# Fitting an antibody Fv to a beta-helix repeat protein

An arginine stood out on one strand of the target, a right-handed parallel beta-helix repeat-containing protein from Caulobacteraceae. In the starting antibody Fv, tyrosines from both chains lay against it and hydrogen-bonded to it.

Target sequence: MTDAAPITVTIDPTLADRTTYEKQGVWLPAFAMGHIQAGKTVIDGKTFTDCVIEGPAVLYATENVYFDNCNLGITANGANLLLQTVGEKVTGVIAFSNTTFVRCRFVGIGFTGHPDFMKQIAENLQIIGGGEA

Starting Fv: VH: DVQLQESGPSLVKPSQTLSLTCSVTGDSVSRFQWSWIRKFPGNRLEYMGYVSISGNPFYNPSLKSRISITRDTSKNQYYLDLNSVTTEDTATYYCANYFPDYWGQGTLVTVSA VL: DIVLTQSPATLSVTPGNSVSLSCRASQSVDNFLHWYQQKSHESPRLLIKYASERESGIPSRFRGRGRGTRFRLSINSVETEDFGMYFCQQTYGWLYTFGGGTKLEIK

In silico complex, binder last:
């Protein structure tokens, strides 16, 4: 038996104000909800170091979003993590600005953003479990 | 200041279920991903799996049909259940965070008739 | 699974001398390779993360290097407290794996 009980989510009420995160898990849907409840639709001005960022979610990089030494996902094909926008605006995503991720691992996260960002992030893709592709 | 402590039986008979508890202090069990790692006689380490911050487990495929990792946020604990043990499951079991960089003290579990 | 092969299995050294421990991965793990020390009857302790980044509180005599498939941990001027087991671990793959370890012992 792999599941014992329903998932219970507690939203940390201080999430919207806190700017630095170290050596911890971040469940992105709950993290985003905490910001929305504080009236913030773009997550701004954060630094994550040695964290695990968990989806399911799509991270939209607006401006000044950087990834340093990150493992962006577990997939047979790293390109599966990148979502190309068709129009100028996107909805249904979790938007970040002025944020740096250092030595973070992303699990179940898709990535989207400006074309320049998308090209840059492709150089940091990590192929896990799919080394044969 | 996160601290981890394993508890459970030190002796389990073959074919039984090995059940261990990790008590977490210093922070909420729901803020981190939590792992079980074991060290066999002969110093081989095996990453058994983890429970994510959303409560979803990930298991080492070699253990997939026998392992369950769960948590109880109200008690600030997480658990290992390993079914149908054999003498090959004799090891020191550690609870740890995901990476890991926080480790419990470890508990030796001997599987013996 | 990504297999990590550590060599040598045992390394005897006189305190004050320097040593280098090897870890080889069966496929590239980029720099997602970490080093642990485990002394007798203790839990493992993280020394080096991401190939070369010393964990807080780790002495500067410990240095890691490498990328891809070949990694080394160097210990300059070994001290008596350094004797024990050393393990490498990769976190690149979907299943984290450890090397078989190198025992560092007094010569």

Residues are numbered sequentially along each chain, not by an antibody convention. Every structure and every effect on binding was a computational prediction, not a measurement. Each trial mutated the incumbent, the best design up to that point.

## Trial 1

Heavy-chain F32M and P57D were combined with light-chain F32Y and T91I. Heavy-chain Phe32 had rested on target Lys23 and Gln24, while Pro57 had no steady partner. Light-chain Phe32 had covered target Cys70, Asn71 and Gln126, and the Thr91 backbone had hydrogen-bonded to target Arg105.

The variant came out far behind in the prediction. It could not be placed reliably on the target, so no single mutation could be blamed.

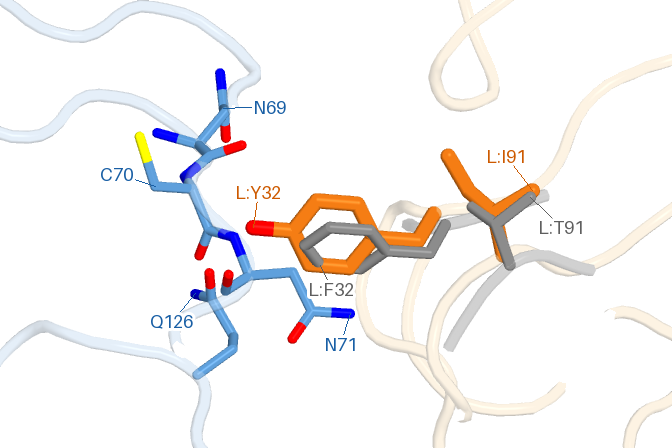
Light-chain F32Y and T91I, with old side chains gray, new ones orange, and target Asn69, Cys70, Asn71 and Gln126 blue. Dashes in these pictures mark polar contacts in a single prediction; the discussion ignores those that don't recur across predictions.

## Trial 2

Heavy-chain N56H altered a residue that grazed target Glu54, and light-chain F32I replaced the ring over target Cys70, Asn71 and Gln126.

The pair was predicted to impair binding severely, and no dependable pose emerged. Both trials that changed light-chain Phe32 had fared badly, hinting that this patch suited a plain phenyl ring, though neither isolated it.

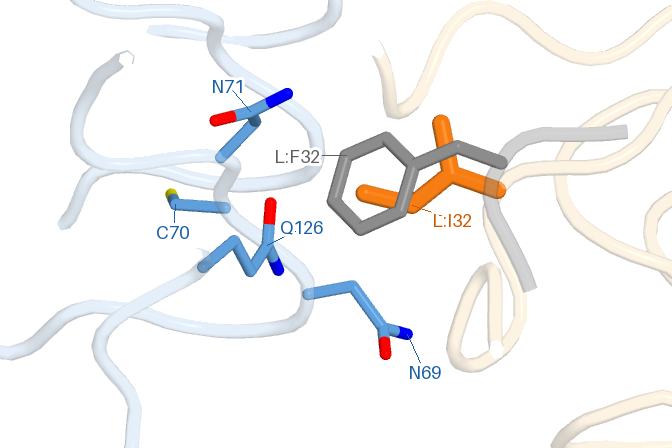
Light-chain F32I beside target Cys70, Asn71 and Gln126.

## Trial 3

Heavy-chain Y98W and light-chain Y50W enlarged two tyrosines. The first had touched target Val52 and hydrogen-bonded to Arg105; the second had lain along target Arg103 and bonded to its backbone.

This design was expected to be a weaker binder, and its placement was uncertain. Tryptophan is bulkier and lacks the hydroxyl, so either mutation might have disturbed the fit around an arginine.

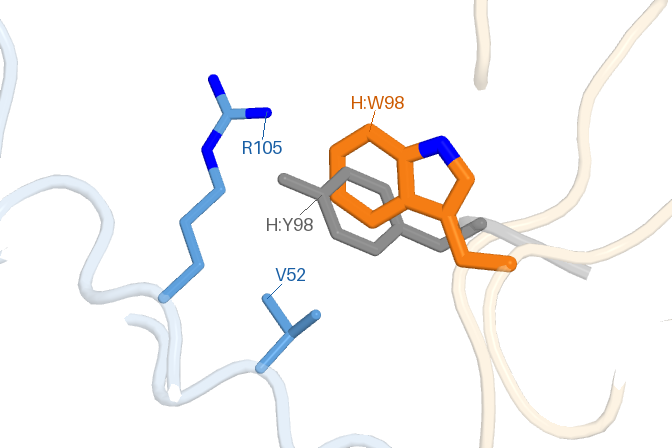
Heavy-chain Y98W with target Val52 and Arg105.

## Trial 4

Light-chain W94E and Y96F changed CDR-L3, where Trp94 had contacted target Ile74 and Tyr96 had both packed against and hydrogen-bonded to target Arg105.

The modelled interface improved, and this design became the incumbent. Glu94 still touched Ile74, Phe96 kept the packing without the hydrogen bond, and the light-chain Gly93 backbone now bonded to Arg105. The backbone may have substituted for the lost hydroxyl, but the two mutations' contributions could not be separated.

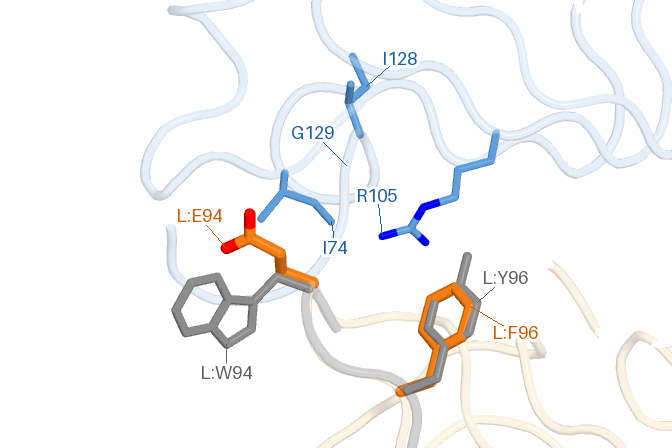
Light-chain W94E and Y96F near target Ile74, Arg105 and Ile128.

## Trial 5

Heavy-chain S54L accompanied light-chain G93Y. Ser54 had sat against target Trp27, hydrogen-bonding to target Glu54 through both side chain and backbone, while Gly93 had supplied its backbone bond to Arg105.

Together they were predicted to be strongly deleterious. Leu54 retained Trp27 but lost the bonds to Glu54, and Tyr93 exchanged its bond for packing against target Ile128. Depriving a carboxylate of hydrogen-bond donors was one plausible cost.

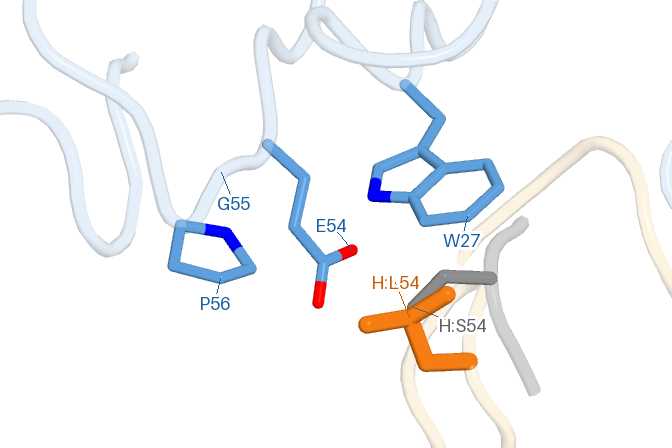
Heavy-chain S54L with target Trp27 and Glu54.

## Trial 6

Heavy-chain S54Q and G55I replaced the same serine, partner to target Trp27 and Glu54, and a glycine that brushed target Ile7.

The modelled interface deteriorated. Gln54 scarcely reached target Val26 and Trp27, while Ile55 settled on Trp27, Val52 and Glu54. The Fv shifted, losing heavy-chain contacts with target Gln24 and Gly25, including the backbone pairing made by Arg31. The added bulk probably did not fit the original pose.

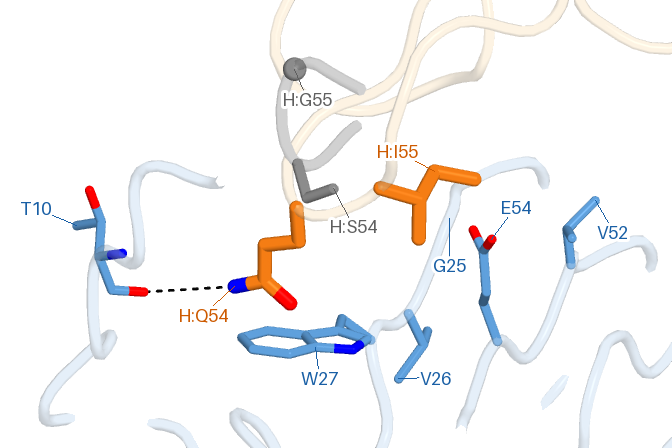
Heavy-chain S54Q and G55I near target Trp27, Val52 and Glu54, with the old binder laid onto the new pose.

## Trial 7

Light-chain N31E alone changed a hydrogen-bond partner of target Asn69.

It came out behind in the prediction. Glu31 kept the bond, so the contacts did not explain the result; the extra charge or length may have carried a cost.

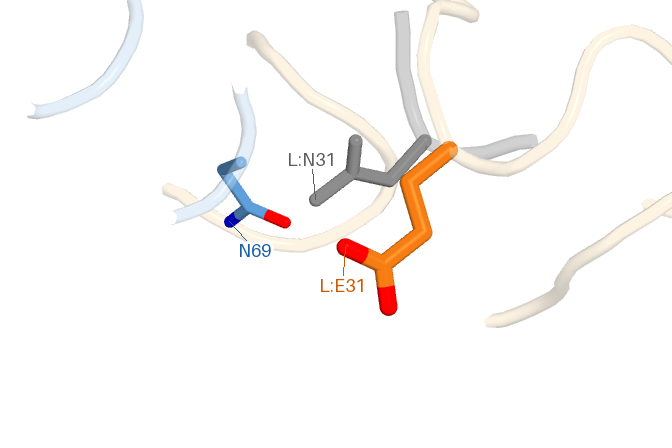
Light-chain N31E beside target Asn69.

## Trial 8

Heavy-chain S52G joined light-chain E53M, T91D and G93I. Ser52 had hydrogen-bonded to target Glu54, Glu53 had lacked a steady contact, and the backbones of Thr91 and Gly93 had bonded to target Arg105.

The set was predicted to improve binding and was carried forward. Those hydrogen bonds disappeared, but Met53 lay against target Arg103 and Ile93 against target Ile128. Heavy-chain Gln33 picked up a bond to Glu54, and heavy-chain Phe99 reached target Val52. New nonpolar packing may have outweighed the polar losses, although no one mutation could be credited.

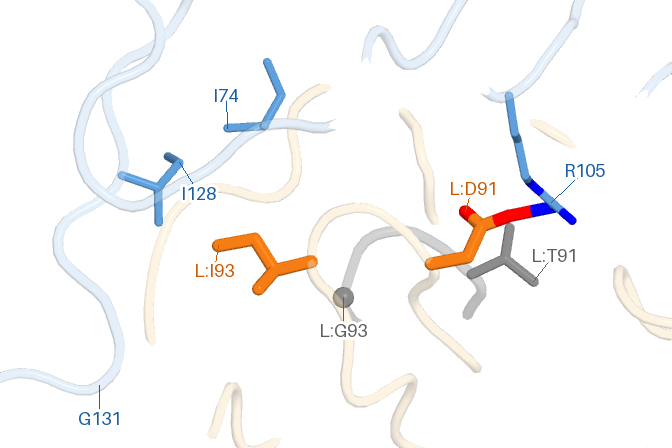
Light-chain G93I and T91D with target Ile74, Arg105 and Ile128.

## Trial 9

Heavy-chain F32M, now alone, replaced the ring against target Lys23 and Gln24.

The mutation was predicted to be beneficial and gave a new incumbent. Met32 kept Gln24, while heavy-chain Phe99 took up contact with Lys23, perhaps because the flexible methionine left it room. The same mutation had been part of Trial 1, showing why a group's outcome cannot be assigned to each member.

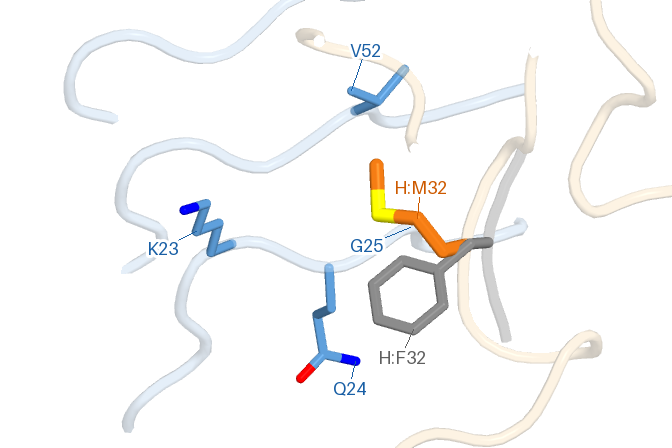
Heavy-chain F32M near target Lys23 and Gln24.

## Trial 10

Heavy-chain I53L was paired with light-chain Y92V. Ile53 had nestled among target Gly25, Val26, Trp27 and Glu54. Tyr92 had touched target Ile128 and bonded through its backbone to Asn71.

The pair was predicted to be neutral, so the incumbent stayed. Leu53 reproduced the isoleucine's contacts, and Val92 kept only the backbone bond. Heavy-chain Ser54 lost its side-chain bond to Glu54, while light-chain Lys49 gained a salt bridge with target Asp50, possibly balancing the losses.

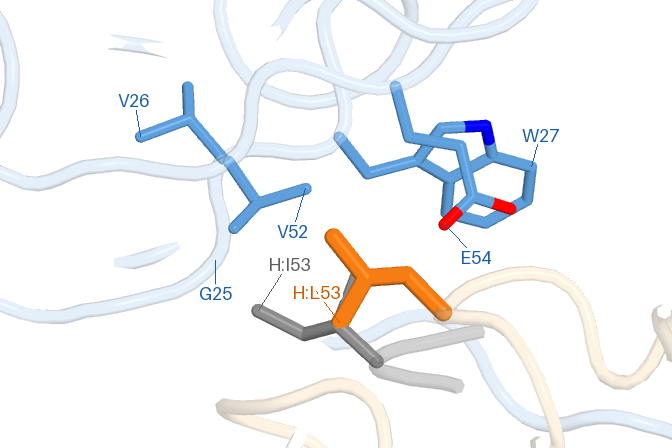
Heavy-chain I53L among target Gly25, Val26, Trp27 and Glu54.

## Trial 11

Heavy-chain I53L, on that same patch, came with light-chain D30N, whose aspartate had no stable partner.

The prediction put this variant about level with the incumbent, which was retained. Leu53 again preserved the contacts, and Asn30 only skimmed target Gly131, probably too lightly to matter.

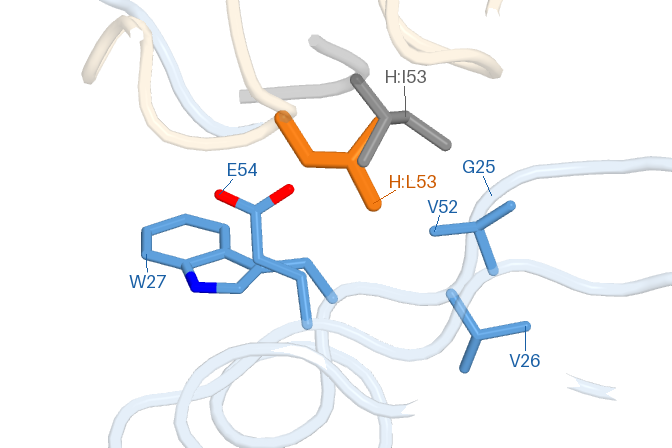
Heavy-chain I53L with target Val26, Trp27, Val52 and Glu54.

## Trial 12

Heavy-chain Y50A removed a ring that just reached target Val107, and light-chain D30V replaced the unengaged aspartate.

A weaker binder was expected. Ala50 had no steady contact, Val30 grazed target Gln126, and light-chain Asp91 gained a backbone bond to target Asn71. These small changes did not account for the decline.

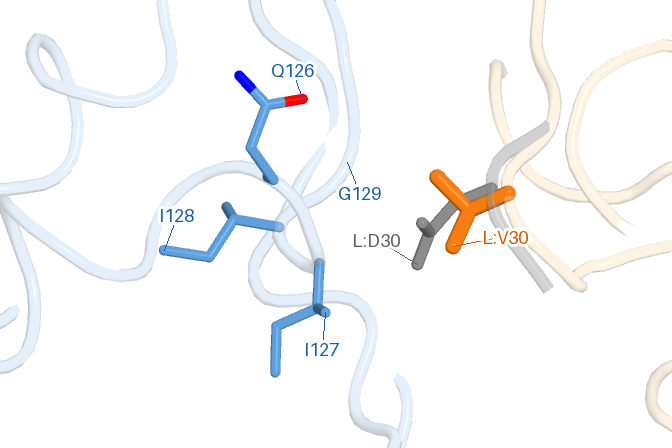
Light-chain D30V near target Gln126, Ile127 and Ile128.

## Trial 13

Heavy-chain I53L was tested by itself, where isoleucine had touched target Gly25, Val26, Trp27 and Glu54.

Predicted binding was essentially unchanged, and Ile53 remained. Leucine held the same contacts, and the exchange involving heavy-chain Ser54 and light-chain Lys49 in Trial 10 recurred. The patch apparently accepted either branching pattern.

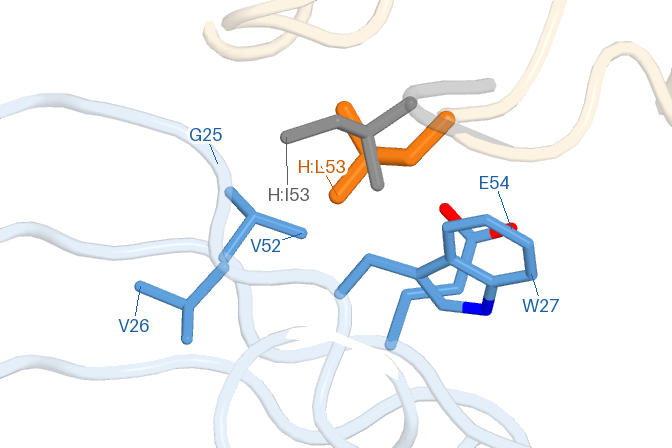
Heavy-chain I53L beside target Gly25, Trp27 and Glu54.

## Trial 14

Heavy-chain Y50F and F99M changed the tyrosine bordering target Val107 and the ring spanning target Lys23, Asp50 and Val52.

The mutations were predicted to be deleterious. Neither new residue held a steady contact, and heavy-chain Met32 lost target Gln24. Heavy-chain Tyr102 reached Lys23 and light-chain Asp91 bonded to target Asn71, evidently without compensating. Loss of the Phe99 ring was a likely cause, though Y50F may have contributed.

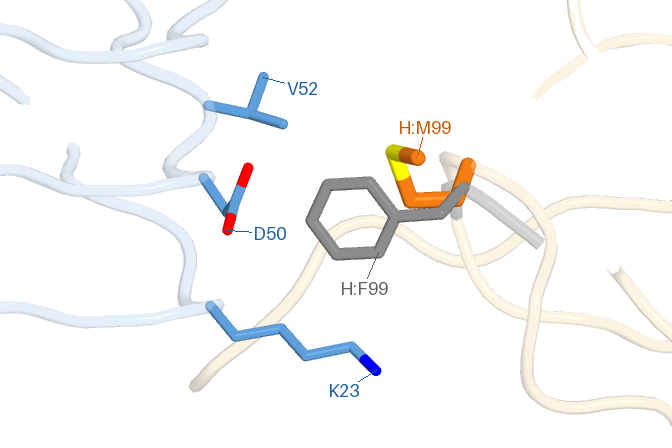
Heavy-chain F99M with target Lys23, Asp50 and Val52.

## Trial 15

Heavy-chain Y50D and light-chain D30L replaced the tyrosine near target Val107 and the partnerless aspartate.

The variant fell behind the incumbent in the prediction. Leu30 packed against target Gln126 and light-chain Asp91 again bonded to target Asn71, but the new heavy-chain aspartate found no partner. Every replacement of heavy-chain Tyr50 had accompanied a decline, suggesting a role in supporting nearby loops, although none was tested alone.

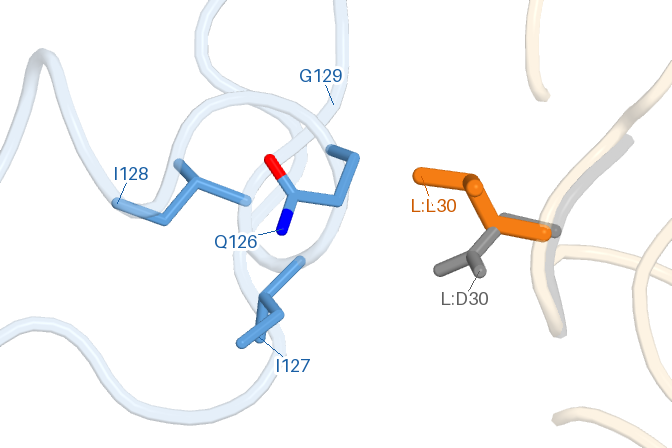
Light-chain D30L near target Gln126, Ile127 and Ile128.

## The final design and its lessons

The best design was that of Trial 9, which came out far ahead of the start in the prediction. It carried heavy-chain F32M and S52G and light-chain E53M, T91D, G93I, W94E and Y96F.

Final Fv: VH: DVQLQESGPSLVKPSQTLSLTCSVTGDSVSRMQWSWIRKFPGNRLEYMGYVGISGNPFYNPSLKSRISITRDTSKNQYYLDLNSVTTEDTATYYCANYFPDYWGQGTLVTVSA VL: DIVLTQSPATLSVTPGNSVSLSCRASQSVDNFLHWYQQKSHESPRLLIKYASMRESGIPSRFRGRGRGTRFRLSINSVETEDFGMYFCQQDYIELFTFGGGTKLEIK

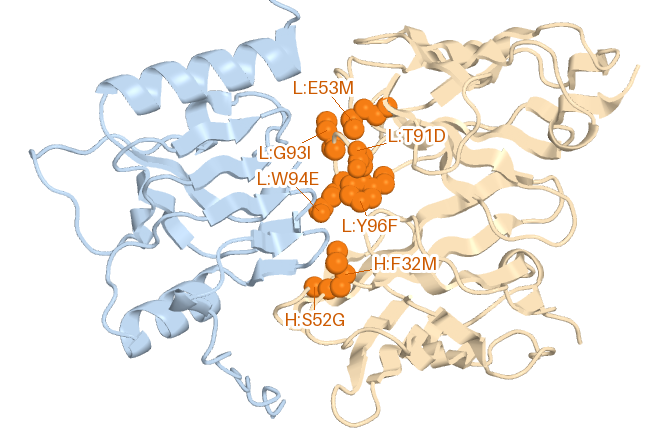
The final complex, with the target pale blue, the binder pale orange and the mutated side chains as orange spheres.

The predictions favored aromatic and nonpolar side chains around the target's arginines: heavy-chain Tyr98 and light-chain Phe96 at Arg105, with a backbone bond from light-chain Asp91, and light-chain Tyr50 and Met53 at Arg103. On the heavy chain, they favored methionine at 32 against target Gln24, a phenyl ring at 99 over Lys23 and Val52, isoleucine or leucine at 53 against Trp27, and a small hydrogen-bond donor at 54 facing Glu54. On the light chain, neutral Asn31 and aromatic Phe32 suited the target loop from Asn69 to Asn71.

The predictions argued directly against glutamate at light-chain 31. Less certainly, because the mutations came in groups, they disfavored bulk at heavy-chain 54 and 55, tryptophans at heavy-chain 98 and light-chain 50, and replacement of light-chain Phe32 or heavy-chain Tyr50 and Phe99.